# Mutating a nanobody against a Massilia eurypsychrophila translational machinery protein

The target, a translational machinery protein from Massilia eurypsychrophila, or possibly one domain of it: MSFNNAVVWIDHTKAQVIHFNADAADSESMKTHSTHPHPHQRHGDTHANEDDNTRFFDDIAAALTDAQQILVVGPAQEKTVFVSHLTATMPALAEKIKAVETVDHPSNGELLAHARKYFVSAGGLR

The starting nanobody, numbered sequentially along the chain: QVQLVESGGGLVQAGGSLRLSCAASGFTSPPIVMAWYRQAPGKEREWVAAIVILNGKTKYADSVKGRFTISRDNAKNTVYLQMNSLKPEDTAVYYCYVLSSGQYWGQGTQVTVSA

Predicted starting complex, target first:
Amino acid sequence: MSFNNAVVWIDHTKAQVIHFNADAADSESMKTHSTHPHPHQRHGDTHANEDDNTRFFDDIAAALTDAQQILVVGPAQEKTVFVSHLTATMPALAEKIKAVETVDHPSNGELLAHARKYFVSAGGLR
Amino acid sequence: QVQLVESGGGLVQAGGSLRLSCAASGFTSPPIVMAWYRQAPGKEREWVAAIVILNGKTKYADSVKGRFTISRDNAKNTVYLQMNSLKPEDTAVYYCYVLSSGQYWGQGTQVTVSA
Repeated sequence: MSFNNAVVWIDHTKAQVIHFNADAADSESMKTHSTHPHPHQRHGDTHANEDDNTRFFDDIAAALTDAQQILVVGPAQEKTVFVSHLTATMPALAEKIKAVETVDHPSNGELLAHARKYFVSAGGLR
Repeated sequence: QVQLVESGGGLVQAGGSLRLSCAASGFTSPPIVMAWYRQAPGKEREWVAAIVILNGKTKYADSVKGRFTISRDNAKNTVYLQMNSLKPEDTAVYYCYVLSSGQYWGQGTQVTVSA
């Protein structure tokens, strides 16, 4: 099932992405240390400092590429840093970000309910 | 309420320059990104340039790199687009864009570059 709407909650260690419409939702989580879609898997030692932060944001972006409307939330500065990164690297996707809001550590159900309420009030939940 | 007011558009010959301004006011949450987009007749709106407020980093579409410069004046809450070496392909309505707690768009200013 294709979902037009997405919400991402981001903090310094993880992200929660929910794809949804009025009827259904699908959720996934990402962490800063072990999320890497790549063409081959490398075994052994990886030196993943600045590249891990970029890869973390790029993994989130890849999860969002099919969304037509995106809500970005989080408790601290990572939402701002993510939006800044996306603007610099994938501006077509960044323009689908409809809002950036402060949301402190919601449950998965609270996050979905918040996101649905946002898009209903913005006139766009499909 | 949030207002974005663009100015500086007009008619210019190829090779010329224009400077667009966007005065932004009424934000209750600080801007995160300020940007310029453009839309030529019969085409989809396309991103042109952006400035990240947190660190001042700028980015440009490939089609305008080296010719356009985005900048801002924090004291006036204004973003600018300096457009040099203009080409007929740059003809479009140019829109100011701000992302803060939500998306905000200006009403646009026409730029026309004659051959």

All structures and binding outcomes here were predicted by computation, and none was measured experimentally.

1. The first mutant changed the nanobody's Pro31 to Ile in CDR1 and Val52 to Pro in CDR2. Pro31 had no steady target contact, while Val52 rested against target Ser84. Predicted affinity fell. Ile31 found no partner and Pro52 still met Ser84, so the contacts did not explain the loss.

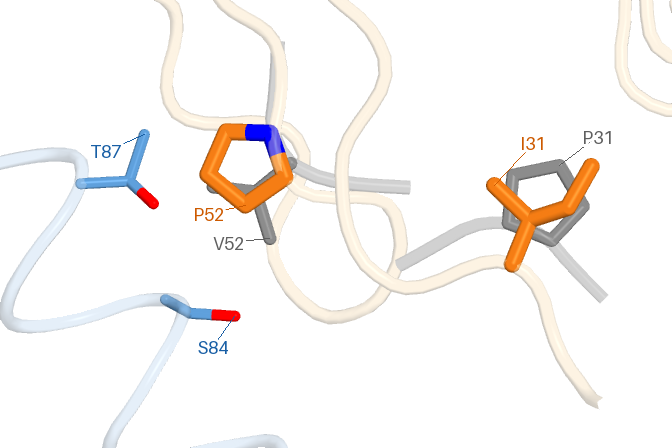
Val52 to Pro and Pro31 to Ile near target Ser84 and Thr87, with old side chains gray, new ones orange and target residues blue. The close-ups each come from a single predicted structure, whose polar contacts are dashed; the discussion ignores those that don't recur across predictions.

2. Ile32 to Phe in CDR1 came with Tyr97 to Trp in CDR3. Ile32 lay against target Thr80, Val83 and Val100, and Tyr97 grazed target Ile97. The calculation strongly disfavored the pair. It gave no reliable binding geometry; either larger side chain may have crowded the interface.

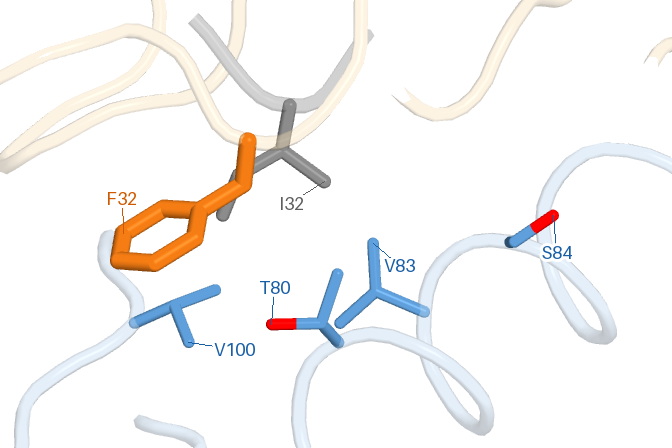
Ile32 to Phe beside target Thr80, Val83, Ser84 and Val100.

3. CDR3 received Tyr97 to Pro and Leu99 to Glu. The tyrosine brushed target Ile97, while the leucine sat against target Ile97 and Val100. This was a far poorer predicted binder, with no dependable placement. Burying a carboxylate against aliphatic side chains is costly, and proline may also have distorted the loop's base.

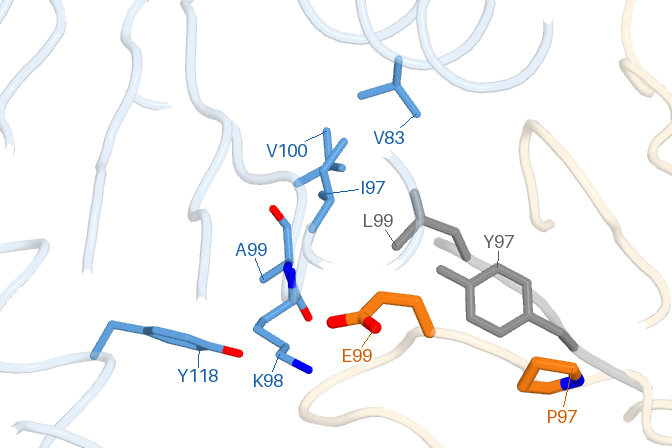
Leu99 to Glu and Tyr97 to Pro, laid onto the incumbent's pose, near target Ile97 and Val100.

4. Val52 to Tyr was paired with Ser101 to Ile in CDR3. Val52 contacted target Ser84, and Ser101 shared a main-chain hydrogen bond with target Val100. Predicted affinity decreased sharply. The complex became uncertain, perhaps because one or both bulkier residues lacked room.

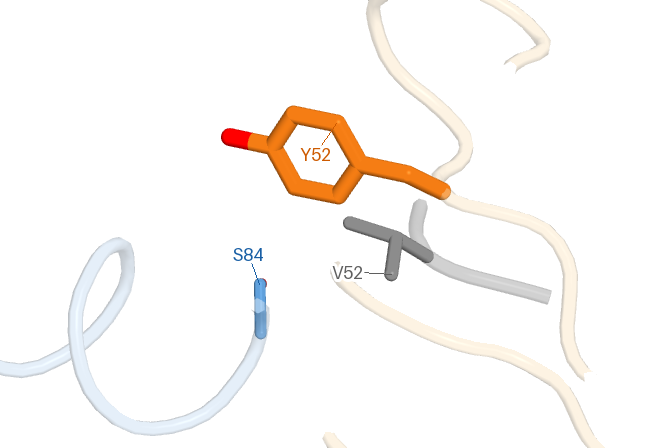
Val52 to Tyr beside target Ser84.

5. The next mutations were Val33 to Thr in CDR1 and Val52 to Pro. These valines touched target Thr87 and Ser84, respectively. The mutant was disfavored by the calculation and could not be placed with confidence. Added polarity at 33 or a constrained backbone at 52 could have been responsible.

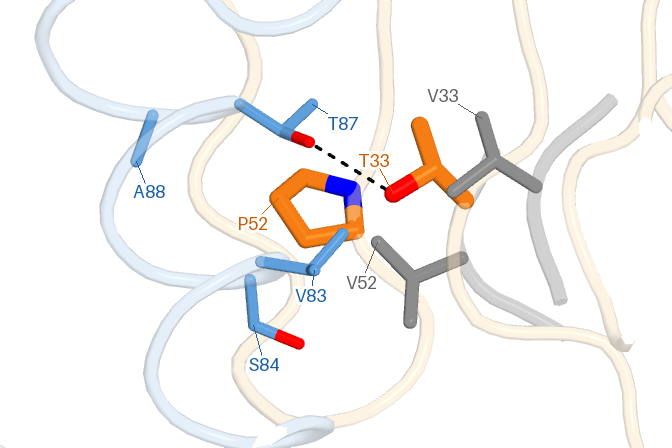
Val52 to Pro and Val33 to Thr near target Ser84 and Thr87.

6. In CDR2, Ala50 to His accompanied Lys57 to Asp. Ala50 only just reached target Thr87, and Lys57 had no consistent partner. Predicted affinity rose greatly, and this mutant became the incumbent. His50 hydrogen-bonded to target Ser84 and lay against both it and Thr87, while Asp57 skimmed Thr80. The nanobody shifted: its Ile32 left target Thr80 and Val100 for Ile97, Lys98 and Ala99, and its Trp47 left target Pro91. Histidine plausibly filled a gap beside the helix's hydroxyl groups, though neither mutation was tested alone.

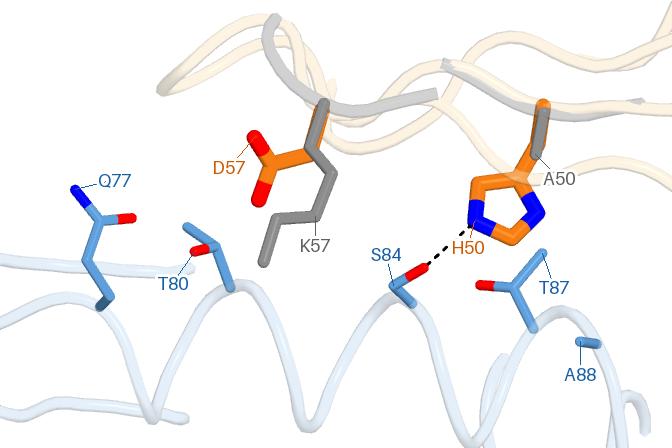
Ala50 to His and Lys57 to Asp near target Thr80, Ser84 and Thr87, with the old binder laid onto the new pose.

7. Val52 to Leu was combined with Tyr97 to Ile. Val52 now contacted target Thr80 and Ser84, and Tyr97 lightly touched target Glu95. The result was a much poorer predicted binder. Leu52 kept only Thr80, the binder's Ile97 had no steady contact, and a shift returned Ile32 to target Thr80 and Val100. The longer leucine may have fitted the helix badly, or the tyrosine ring may have supported CDR3.

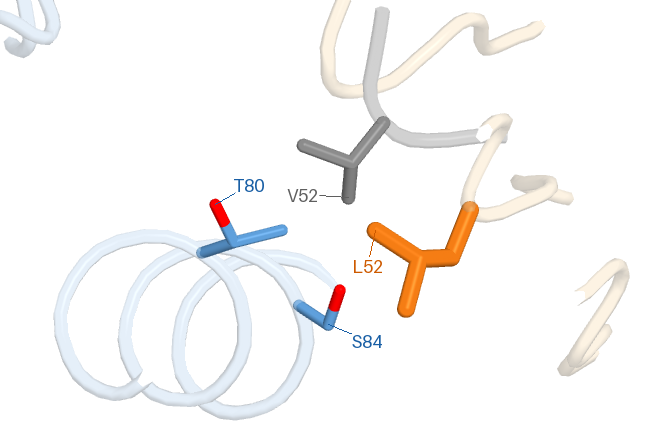
Val52 to Leu beside target Thr80 and Ser84.

8. A single mutation, Ile32 to Val, shortened the side chain lying against target Ile97, Lys98 and Ala99. The calculation favored it, making it the incumbent. Val32 settled on target Thr80 and Val100 as the nanobody moved. Binder Arg45 gained a salt bridge to target Glu95, Trp47 reached Thr87, and Lys59 reached Ser84. In exchange, binder Val52 loosened from Ser84, and Leu54 and Asn55 lost their hold on Thr80. The smaller residue probably let the whole binding face seat better.

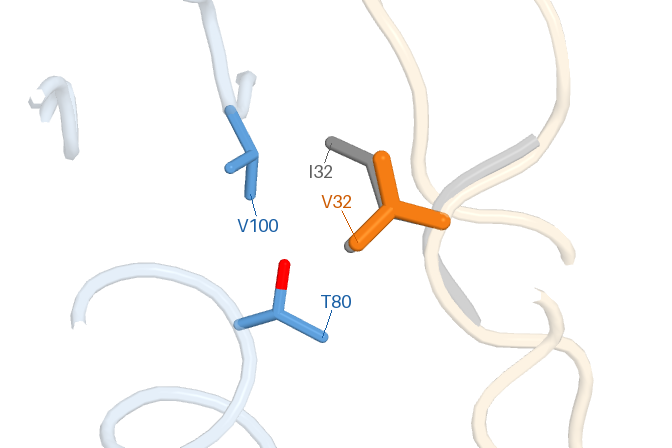
Ile32 to Val near target Thr80 and Val100, with the old binder laid onto the new pose.

9. Leu54 to Ile in CDR2 came with Leu99 to Thr. Leu54 touched target Gln77, while Leu99 covered target Ile97, Ala99 and Val100. Predicted affinity fell steeply. Ile54 merely grazed target Thr80, and Thr99 retained only Val100. Despite new framework contacts, binder Ser101 and Gln103 lost hydrogen bonds to target Tyr118 and Ile97, respectively. Reduced hydrophobic coverage may have loosened CDR3.

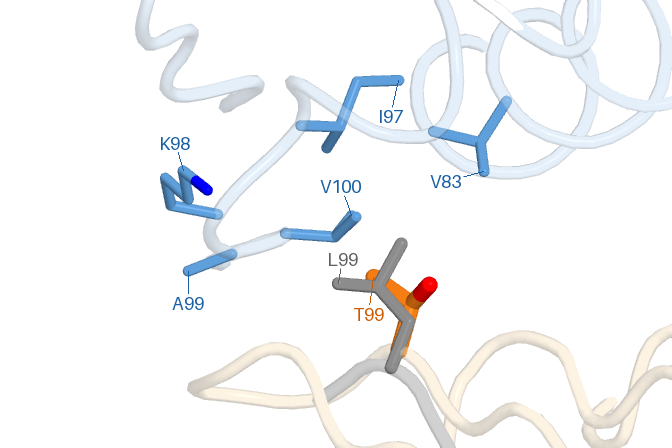
Leu99 to Thr near target Ile97, Ala99 and Val100.

10. Val32 to Met was joined by Gln103 to Glu in CDR3. Val32 contacted target Thr80 and Val100; Gln103 lay along target Ile97 and Lys98, hydrogen-bonding to both and to the Glu95 backbone. The calculation heavily disfavored this mutant and left its orientation unresolved. Glutamate lacks the amide donor that backbone carbonyls need, and methionine may have been too long for position 32.

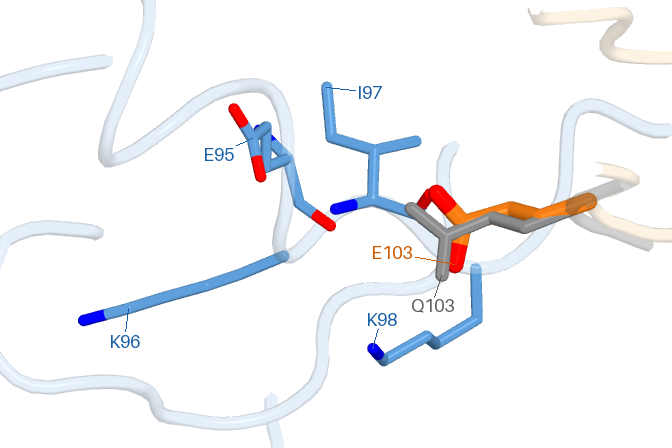
Gln103 to Glu, laid onto the incumbent's pose, beside target Glu95, Lys96, Ile97 and Lys98.

11. Asn55 to Trp in CDR2 accompanied Gly102 to Arg in CDR3. Asn55 no longer had a steady partner, and Gly102 brushed target Lys98, Ala99 and Tyr118. Predicted affinity increased, and both mutations were carried forward. Trp55 spread over target Gln77, Thr80 and Val81, whereas Arg102 kept the same faint contacts as glycine. Burial of helix surface by the indole seemed the likelier benefit, although arginine could have contributed.

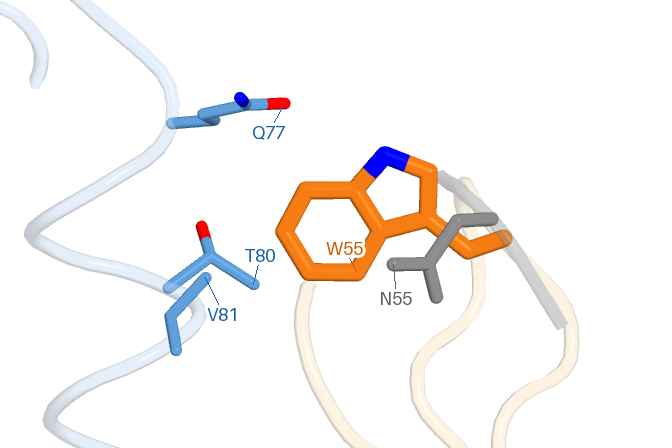
Asn55 to Trp beside target Gln77, Thr80 and Val81.

12. CDR2 then received His50 to Asn and Trp55 to Asp. His50 engaged target Ser84 and Thr87, and Trp55 covered target Gln77, Thr80 and Val81. A large decrease in predicted affinity followed. Asn50 scarcely reached its neighbors and made no hydrogen bond to Ser84, while Asp55 had no stable contact. Both were presumably too short to cover the helix as the rings had.

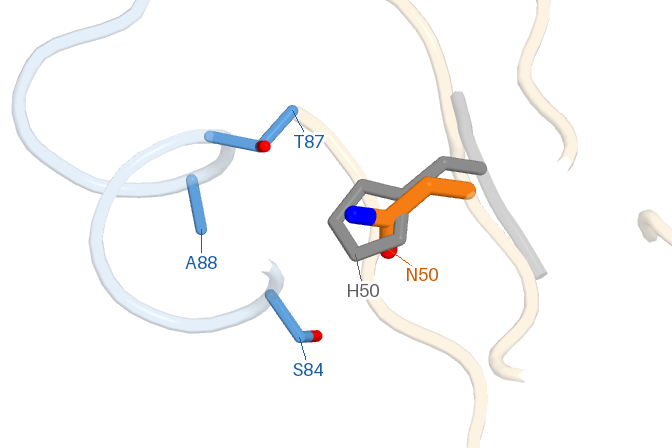
His50 to Asn beside target Ser84, Thr87 and Ala88.

13. Leu99 to Glu was tried with Arg102 to Thr. The leucine rested on target Ile97, Ala99 and Val100, and the arginine skimmed target Lys98, Ala99 and Tyr118. This made a far poorer predicted binder, without a trustworthy pose. As in mutant 3, charge on the hydrophobic patch was a likely cause, again confounded by a second mutation.

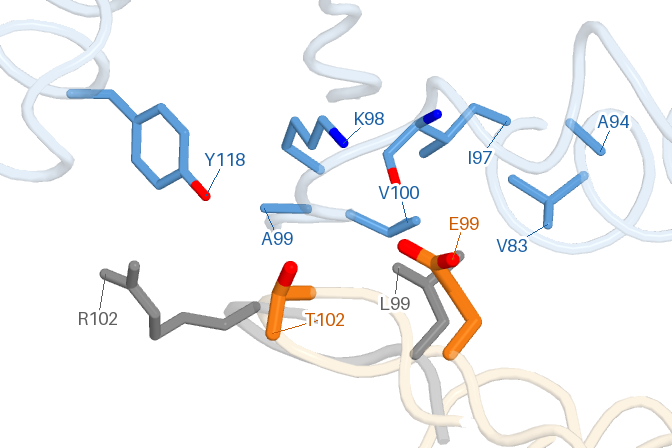
Leu99 to Glu and Arg102 to Thr near target Ile97, Ala99, Val100 and Tyr118.

14. His50 to Arg was paired with Ser100 to Asn in CDR3. His50 hydrogen-bonded to target Ser84, and the binder's Ser100 paired through its backbone with target Val100. The combination was strongly disfavored by the calculation. No reliable complex emerged, but a long, charged arginine might have been hard to accommodate against the helix.

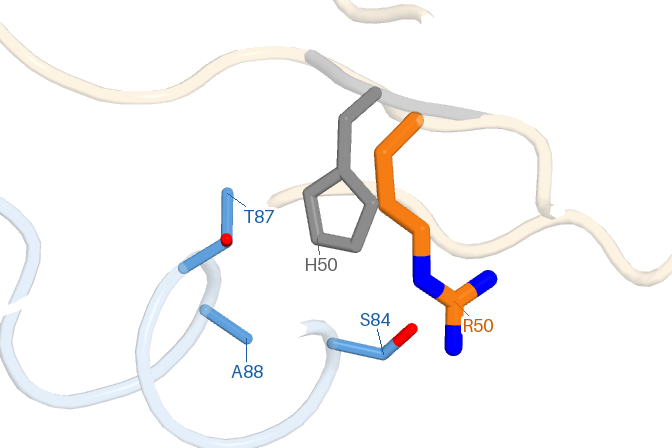
His50 to Arg beside target Ser84, Thr87 and Ala88.

15. Ser100 to Tyr and Ser101 to Asn altered adjacent CDR3 residues whose backbones bonded to target Val100 and Tyr118, respectively. Predicted affinity decreased. Both hydrogen bonds survived, but binder Leu99 lost contact with target Ala99, suggesting that the larger side chains had nudged the loop.

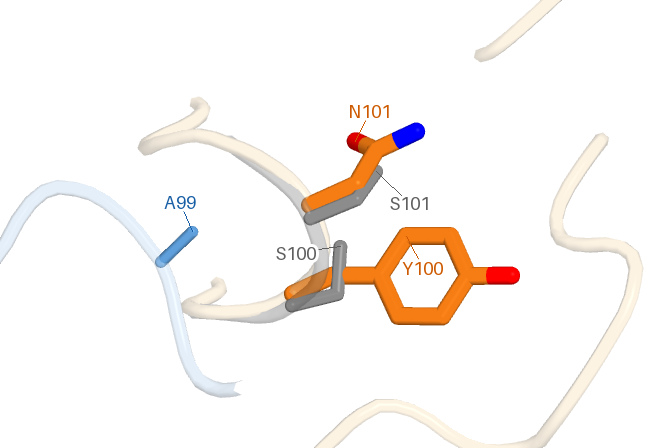
Ser100 to Tyr and Ser101 to Asn near target Ala99.

16. Leu99 to Phe came with Arg102 to Glu. Leu99 covered target Ile97, Ala99 and Val100, while Arg102 lay at the edge of target Lys98, Ala99 and Tyr118. Predicted affinity fell markedly. Phe99 added target Val83 and Glu102 settled against Ala99, yet binder His50 lost its hydrogen bond to Ser84 and Val32 lost target Val100, amid other rearrangements. The ring may have wedged the surfaces apart, though the charge reversal could also have mattered.

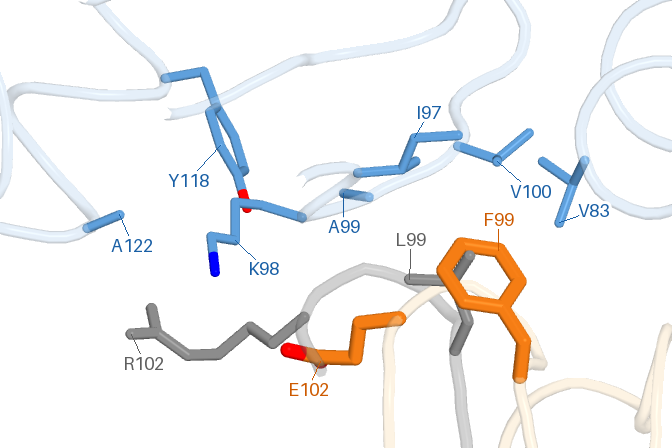
Leu99 to Phe and Arg102 to Glu near target Val83, Ile97, Ala99 and Val100.

17. Val52 to Pro was combined with Arg102 to Ile. Both old residues made only glancing contacts, Val52 with target Thr80 and Ser84, and Arg102 with target Lys98, Ala99 and Tyr118. The mutant was a much poorer predicted binder, and its placement was uncertain. Those light contacts hardly explained the loss; altered loop conformation was one possibility.

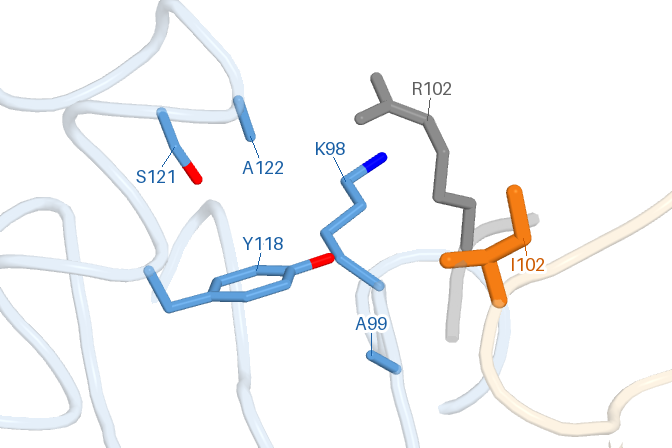
Arg102 to Ile near target Lys98, Ala99 and Tyr118.

The best design was mutant 11, carrying Ile32 to Val, Ala50 to His, Asn55 to Trp, Lys57 to Asp and Gly102 to Arg. It was a far better predicted binder than the starting nanobody, with a confidently modelled interface.

Its sequence: QVQLVESGGGLVQAGGSLRLSCAASGFTSPPVVMAWYRQAPGKEREWVAHIVILWGDTKYADSVKGRFTISRDNAKNTVYLQMNSLKPEDTAVYYCYVLSSRQYWGQGTQVTVSA

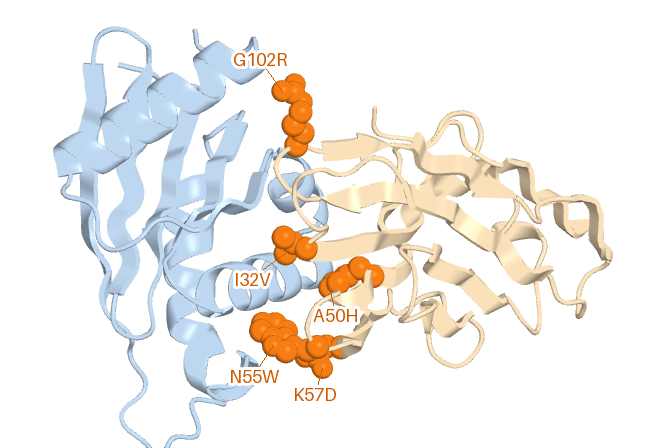
The final complex, with the target pale blue, the binder pale orange and side chains that differ from the start as orange spheres.

Along the target helix from Gln77 to Ala88, the predictions favored a compact valine at binder position 32, a hydrogen-bonding histidine at 50 and a broad aromatic at 55. Against target Glu95 to Val100, they favored keeping leucine at binder position 99, the glutamine amide at 103 and small serines at 100 and 101, which bonded through their backbones. Binder Arg45 and Lys59 formed modelled salt bridges to target Glu95 and Glu50, and framework Tyr37 and Trp47 added packing, though none of these was varied.

The predictions disfavored mutants with larger residues at 32, asparagine or arginine at 50, charged, polar or aromatic replacements at 99, or a carboxylate at 55 or 103. Every mutant that replaced the binder's Val52 or Tyr97 also lost ground. These losses all came from paired mutations, so the blame on any one residue remained an inference.